Mutating a nanobody against a TraR/DksA family regulator

The starting design is a nanobody that sits against a TraR/DksA family transcriptional regulator, with all three of its binding loops (CDRs) gathered on a site made mostly of loop. Every structure and binding effect described here is computed, not measured.

Target sequence: MSLSNAQQENLKKRLEQMKQQIEEDLRHHNPGKLDAGAGEGDSVTNDVISHDTMAQYLHQHEEWQALQRAQARLAENIADICQECGVLIPFARLEAEPTAERCIACQEKMEAEQQRLHIHTHNSM

Starting nanobody: QLQLVESGGGLVQAGGSMRLSCAASRNIGPYYMGWHRQAPGKQRELVAKIVARRTNYADSVKGRFTISRDNTKNTVYLQMNSLKVEDTAVYYCAAQRLSRGKEYWGQGTQVTVSS

Folding the sequences together gives this model.
Amino acid sequence: MSLSNAQQENLKKRLEQMKQQIEEDLRHHNPGKLDAGAGEGDSVTNDVISHDTMAQYLHQHEEWQALQRAQARLAENIADICQECGVLIPFARLEAEPTAERCIACQEKMEAEQQRLHIHTHNSM
Amino acid sequence: QLQLVESGGGLVQAGGSMRLSCAASRNIGPYYMGWHRQAPGKQRELVAKIVARRTNYADSVKGRFTISRDNTKNTVYLQMNSLKVEDTAVYYCAAQRLSRGKEYWGQGTQVTVSS
């Protein structure tokens, strides 16, 4: 069964909030090169520079990229479809993990394979 | 990787019906599936597509054609009713993964509608 309109709106709102939090965290926790000064008099310059630098950094940010993909999936009405096997992802899972793209079984399989490759690479001596 | 094989085409009288099938070599659940057609001397056009339970149709076929899928058989169907001579074309099955990726195409099946 597809997500209800209320469930879709809930996820849409949460994804946007998560993106805004990343932007806020980056401004707050980059006191060096992105924060152009200790003085408050330089705030206008920091906003302009931080906007352009922020966009380039977010392009490479893994969580930001996952949020962008999740927003696209929601807009295409496929947010609740596992991209690996096509089974439905329950709303409870999406509520807990809004960027989920896989059902729990496929996610566990992927994580197990990643761990096996890590162990295998380590043991290949 | 994904192979698509169309079947069910042939010759049919105007006003008749025909069902096309597209058999896939693997699970079609994680794919946008669709039918396109190309008439002689014309550009290939989308006829119908399906993702999950959502369907979309070209205006020229709405109310006459129905796309459906059976994930247990990895097969997509196009039921064509009230066929017109202008429906004559090569019909192609197409697929694209939900995670965005390469489009896959079948070799096509000819549908000829005679008056």
């Amino acid at each position: 069964m597809s997500l209800s309109n209320a469930q879709q709106e809930n996820l849409k709102k949460r994804l946007e909030q998560m993106k805004q939090q990343i932007e806020e965290d980056l401004r707050h926790h980059n006191p060096g090169k992105l924060d152009a000064g200790a003085g408050e008099g330089d705030s206008v310059t920091n906003d302009v520079i931080s906007h352009d630098t922020m966009a380039q950094y977010l392009h490479q940010h893994e969580e930001w990229q996952a949020l962008q993909r999740a927003q696209a999936r929601l807009a295409e009405n496929i947010a609740d479809i596992c991209q690996e096997c096509g089974v439905l992802i329950p709303f409870a899972r999406l509520e807990a993990e809004p960027t989920a793209e896989r059902c729990i079984a496929c996610q566990e399989k992927m994580e197990a394979e990643q761990q096996r490759l890590h162990i295998h690479t380590h043991n290949s001596m | 990787q994904l192979q698509l094989v169309e079947s069910g085409g042939g010759l049919v009288q105007a006003g008749g019906s025909m069902r096309l099938s597209c058999a896939a070599s693997r699970n079609i659940g994680p794919y946008y599936m669709g039918w396109h057609r190309q008439a002689p001397g014309k550009q290939r056009e989308l006829v119908a597509k399906i993702v999950a339970r959502r369907t979309n149709y070209a205006d020229s076929v709405k109310g006459r054609f129905t796309i459906s899928r059976d994930n247990t058989k990895n097969t997509v169907y196009l039921q064509m009713n009230s066929l017109k001579v202008e429906d004559t074309a090569v019909y192609y099955c197409a697929a694209q993964r939900l995670s965005r990726g390469k489009e896959y195409w079948g070799q096509g099946t000819q549908v000829t509608v005679s008056s």

Residues are numbered sequentially along each chain, not by an antibody scheme. In CDR1, Asn27 hydrogen-bonds to the backbone of target Cys85, Pro30 rests on target Gln83 through Gly86, and Tyr32 hydrogen-bonds to target Glu76, which lies in a helix. In CDR2, Val51, Ala52 and Arg54 lie against target Ile78, Ile81 and Asn77, respectively. In CDR3, Arg97 forms a salt bridge with target Glu84 and a hydrogen bond to the backbone of target Gln83. Beside it, Leu98 covers target Ile78 and Ile81, and Ser99 meets target Gln83.

1. Pro30 to Tyr, Arg97 to Tyr and Ser99 to Tyr give a mutant that underperforms the starting design, our baseline, in silico. All three positions face the target's Gln83 to Gly86 stretch, and the mutant has no reliable placement. Bulky rings may crowd this loop, and tyrosine cannot replace arginine's charge next to target Glu84.

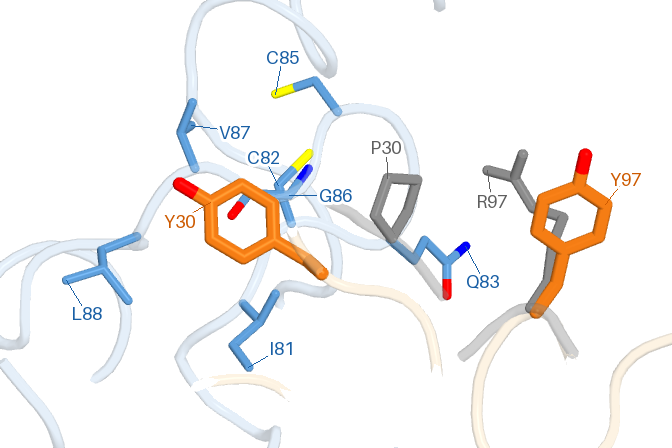
Pro30 to Tyr and Arg97 to Tyr, overlaid on the baseline pose near target Gln83, Cys85 and Gly86, with old side chains gray, new ones orange and target residues blue. Throughout, dashed lines are the polar contacts of just the one model drawn; some don't hold up in repeat predictions, and the text doesn't count them.

2. With Pro30 to Ile, Val51 to Ile and Thr55 to Ile, the predicted effect is negative. No convincing pose emerges. Thr55 in CDR2 has no stable target contact in the baseline, but Pro30 and Val51 already fit against the target loop, where larger, branched side chains may be hard to accommodate.

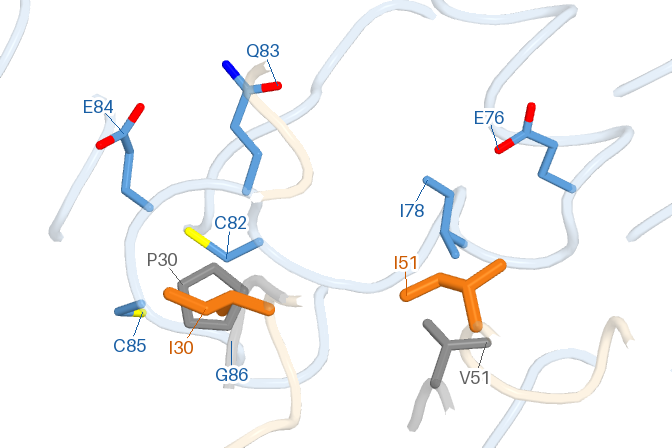
Pro30 to Ile and Val51 to Ile, with target Ile78 and Cys82 through Gly86.

3. Gly29 to Phe, Tyr32 to Ile and Thr55 to Ile are together predicted to weaken binding. In the baseline, Gly29 of CDR1 only grazes target Ile81, Cys85 and Gly86. Phenylalanine adds a ring where there is no side chain, while Ile32 lacks the hydroxyl that bonds to target Glu76. With the pose uncertain, neither can be singled out.

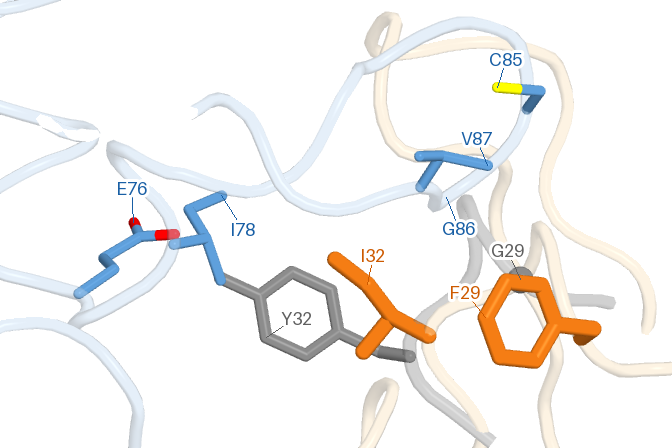
Gly29 to Phe and Tyr32 to Ile, near target Glu76, Cys85 and Gly86.

4. The mutant with Gly29 to Gln, Tyr32 to Phe and Arg97 to Ile ranks lower. Phe32 keeps the ring but cannot hydrogen-bond to target Glu76, and Ile97 cannot pair with target Glu84. Leaving both glutamates without their partners may be why no clear pose is found.

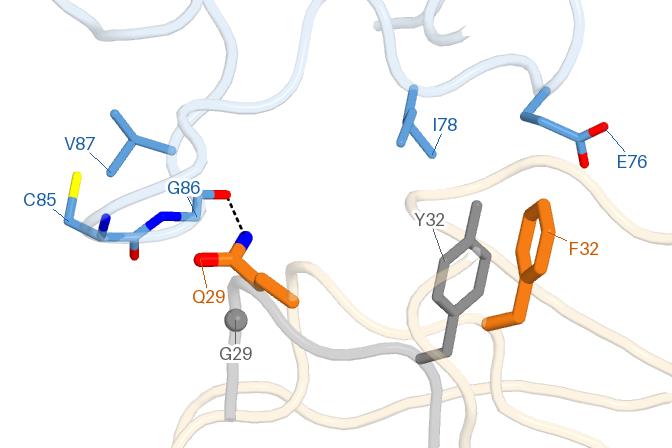
Gly29 to Gln and Tyr32 to Phe, near target Glu76, Cys85 and Gly86.

5. Combining Gly29 to Phe, Tyr32 to Ile and Arg53 to Asp makes a poorer predicted binder. The CDR2 mutation reverses a charge at the rim of the interface, where Arg53 brushes target Met1 and Ser2. As in mutant 3, which shares the CDR1 pair, the new contacts cannot be assigned.

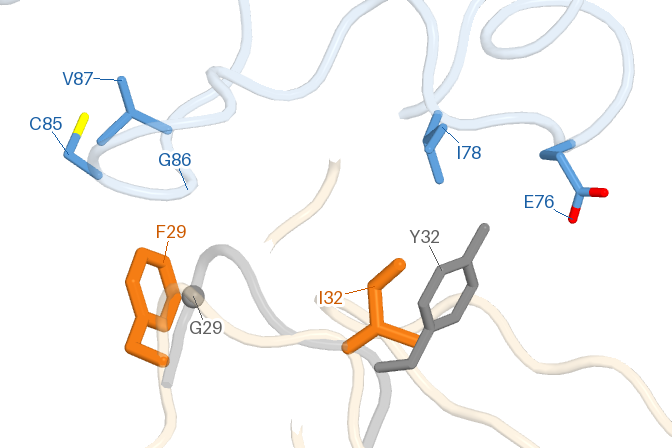
Gly29 to Phe and Tyr32 to Ile, with target Glu76, Ile78 and Cys85 through Val87.

6. Pro30 to Ser, Arg53 to Ser and Arg100 to Pro underperform in silico, leaving no dependable pose. Serine gives up the proline ring that lies on the target loop. Arg100 makes no lasting target contact, but a proline there could reshape CDR3 and displace neighbours that do.

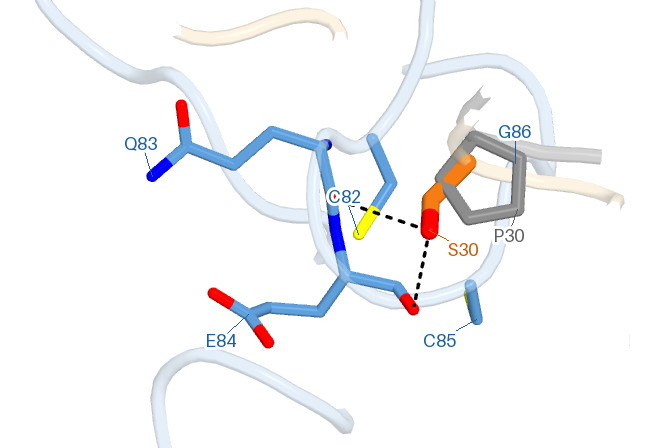
Pro30 to Ser, beside target Cys82 through Gly86.

7. For Tyr32 to Ile, Arg53 to Asp and Ser99 to Arg, the predicted effect is about neutral, and the baseline stays. Ile32 loses the hydrogen bond to target Glu76, and Asp53 only skims target Met1. Arg99 still meets target Gln83 and adds a salt bridge to Glu84. The unmutated Arg54 trades its packing on target Asn77 for a hydrogen bond to that residue's backbone, a salt bridge to Asp80 and contact with Ile81. Gains and losses may cancel.

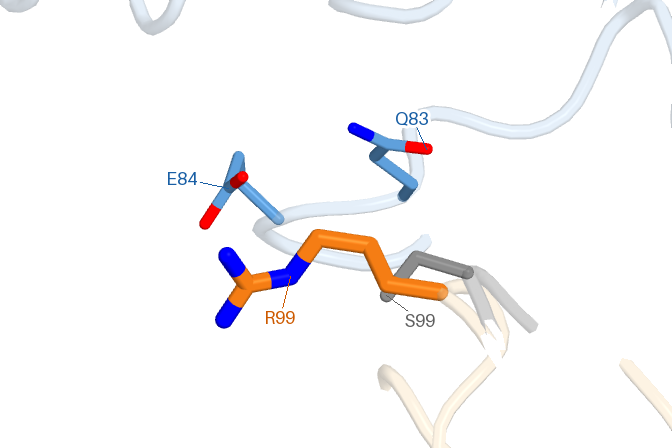
Ser99 to Arg, with target Gln83 and Glu84.

8. Tyr32 to Phe, Arg53 to Asn and Arg97 to Trp rank lower. Like mutant 4, this one removes the partners of target Glu76 and Glu84 and cannot be placed with confidence. Tryptophan offers a broad surface, but probably makes a poor substitute for a positive charge beside a glutamate.

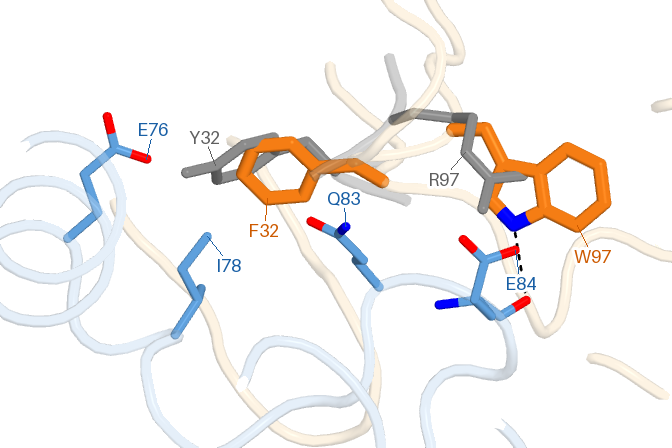
Arg97 to Trp and Tyr32 to Phe, near target Glu76, Gln83 and Glu84.

9. Gly29 to Ala, Arg54 to Lys and Arg97 to Lys rank about level with the baseline and are not kept. Ala29 remains in light contact with target Cys85 and Gly86. Lys54 stays against target Asn77, hydrogen-bonds to its backbone and gains a salt bridge to Asp80, whereas Lys97 loses arginine's hold on target Gln83 and Glu84. The same conservative swap can thus add contacts at one position and shed them at another.

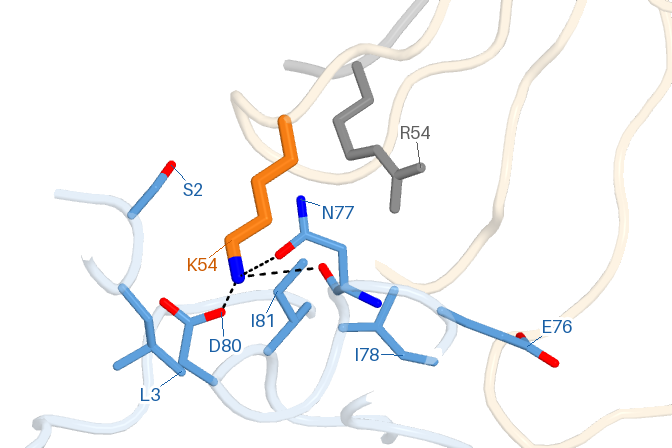
Arg54 to Lys, with target Asn77, Asp80 and Ile81.

10. The predicted effect of Tyr32 to Ser, Arg54 to Tyr and Arg100 to Gln is negative. The pose is unresolved, but Ser32 is probably too short to reach target Glu76. Tyr54 also puts a stiff, neutral ring where a flexible, positive side chain can reach target Asp80.

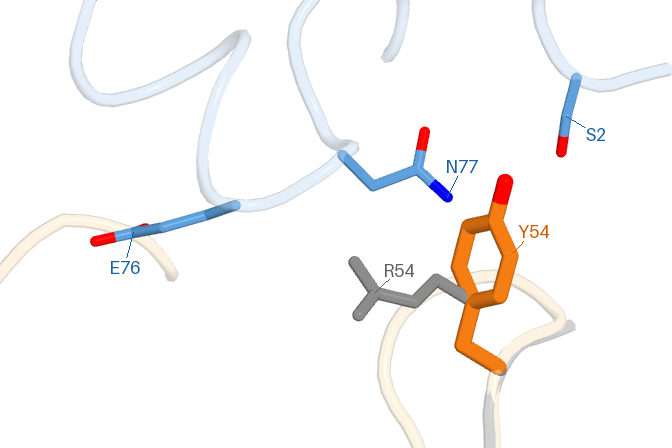
Arg54 to Tyr, overlaid on the baseline pose near target Ser2, Glu76 and Asn77.

11. Tyr32 to Ile, Arg53 to Asp and Gln96 to Arg are predicted to strengthen binding, and this mutant becomes the baseline. Neither Ile32 nor Asp53 holds a steady contact. In CDR3, however, Arg96 forms a salt bridge with target Glu76, where Gln96 had no stable partner. Arg54 rearranges as in mutant 7, engaging target Asp80, Ile81 and the Asn77 backbone. Since that mutant shares Ile32 and Asp53 yet only ties, Arg96 is the likely difference: it gives the glutamate a charged partner in place of the lost tyrosine.

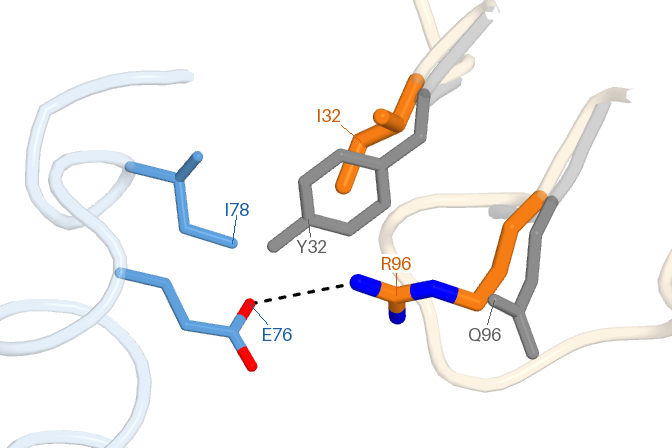
Tyr32 to Ile and Gln96 to Arg, with target Glu76 and Ile78.

12. Arg54 to Asn, Arg96 to His and Leu98 to Ile rank far lower than the new baseline, with no trustworthy pose. Neutral asparagine and mostly uncharged histidine are shorter than arginine and unlikely to preserve the salt bridges to target Asp80 and Glu76. Ile98 also changes the shape presented to target Ile78, Ile81 and Gln83.

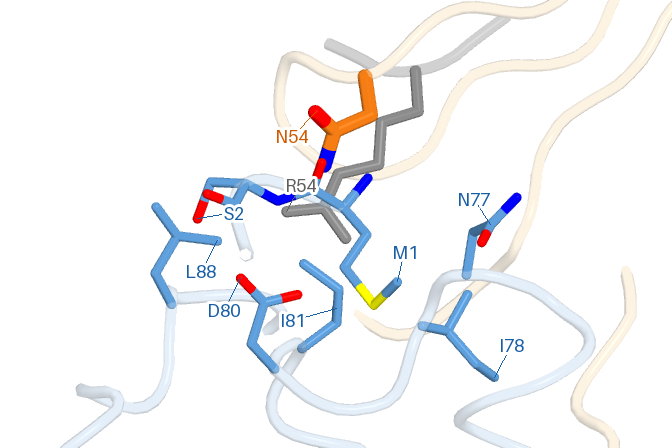
Arg54 to Asn, near target Ser2, Asn77, Asp80 and Ile81.

13. Pro30 to Asn, Arg54 to Leu and Arg97 to Lys make a much poorer predicted binder, whose placement is unclear. Leucine cannot reproduce Arg54's hydrogen bonds to target Ser2 and Asn77 or its salt bridge to Asp80. The other mutations may disturb contacts with target Glu84 and Cys85. Lys97 is tolerated in mutant 9, though there position 54 remains positive.

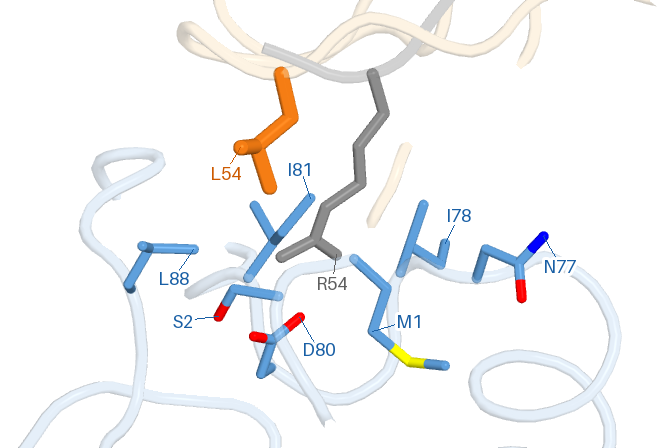
Arg54 to Leu, near target Ser2, Asn77, Asp80 and Ile81.

14. With Pro30 to Gly, Arg100 to Thr and Lys102 to Glu, the mutant outperforms the baseline in silico by a wide margin and replaces it. Gly30 touches the target loop only lightly, where proline lay against Glu84 and Cys85, but neighbouring Gly29 gains a backbone-to-backbone hydrogen bond with target Gly86. Glycine's flexibility may permit this fit. Positions 100 and 102 make CDR3 less positive, with no stable target contact before or after. Meanwhile, Arg54 loses its hydrogen bond to target Ser2, Arg97 its salt bridge to target Glu84, and Leu98 its contact with target Ile78. The contacts alone do not explain so large a gain.

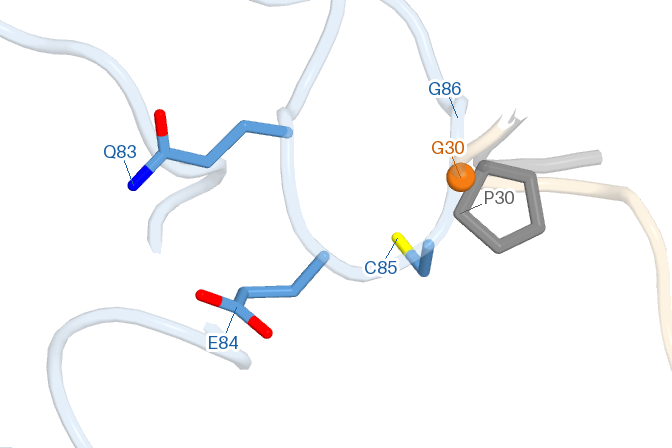
Pro30 to Gly, beside target Gln83 through Gly86.

15. Gly29 to Pro, Leu98 to Tyr and Ser99 to Gln are predicted to weaken binding sharply, and no credible pose remains. Proline restricts the backbone and lacks an amide hydrogen, either of which could break the bond to target Gly86. The larger side chains at 98 and 99 may also crowd target Gln83, on which both positions rest.

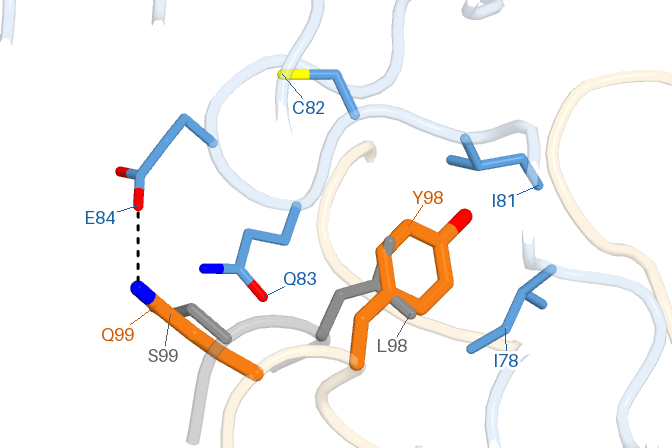
Leu98 to Tyr and Ser99 to Gln, with target Ile78, Ile81 and Gln83.

16. For Gly29 to Trp, Ala52 to His and Ser99 to Tyr, the predicted effect is strongly negative. These small residues sit against target Gly86, Ile81 and Gln83, respectively, and each gives way to an aromatic one. Crowding is a plausible cause, although there is no firm pose to confirm it.

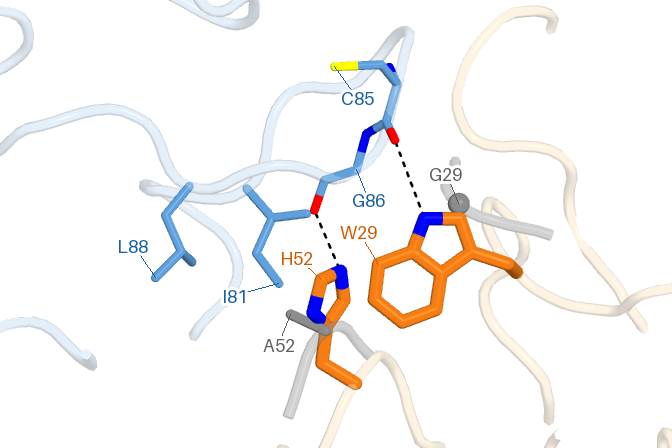
Gly29 to Trp and Ala52 to His, near target Ile81, Cys85 and Gly86.

The best design overall is mutant 14, which carries Pro30 to Gly, Tyr32 to Ile, Arg53 to Asp, Gln96 to Arg, Arg100 to Thr and Lys102 to Glu. It ranks far higher than the start, and its interface is predicted with moderate confidence.

Final nanobody: QLQLVESGGGLVQAGGSMRLSCAASRNIGGYIMGWHRQAPGKQRELVAKIVADRTNYADSVKGRFTISRDNTKNTVYLQMNSLKVEDTAVYYCAARRLSTGEEYWGQGTQVTVSS

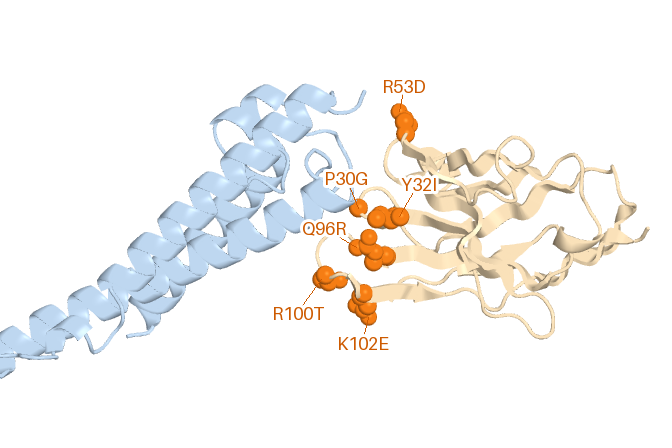
The final complex, with the target pale blue, the nanobody pale orange and side chains that differ from the start as orange spheres.

Against this target, the predictions favor long, positive side chains in specific places: Arg96 facing target Glu76, and Arg54 reaching target Asp80 and the Asn77 backbone, a role lysine can also fill. Placement seems to matter more than overall charge, since the best design does without positive residues at 53, 100 and 102. In CDR1 the predictions favor glycines at 29 and 30, with a backbone hydrogen bond to target Gly86. Modest side chains complete the interface: Val51 and Ala52 on target Ile81, and Leu98 and Ser99 on target Gln83.

They disfavor combinations that put bulk or proline at binder position 29, add aromatic rings at 30, 52, 98 or 99, or remove the positive charge at 54, 96 or 97, even though Arg97's salt bridge is absent from the best design. Every mutant changes three residues at once, so these preferences are inferred from combinations.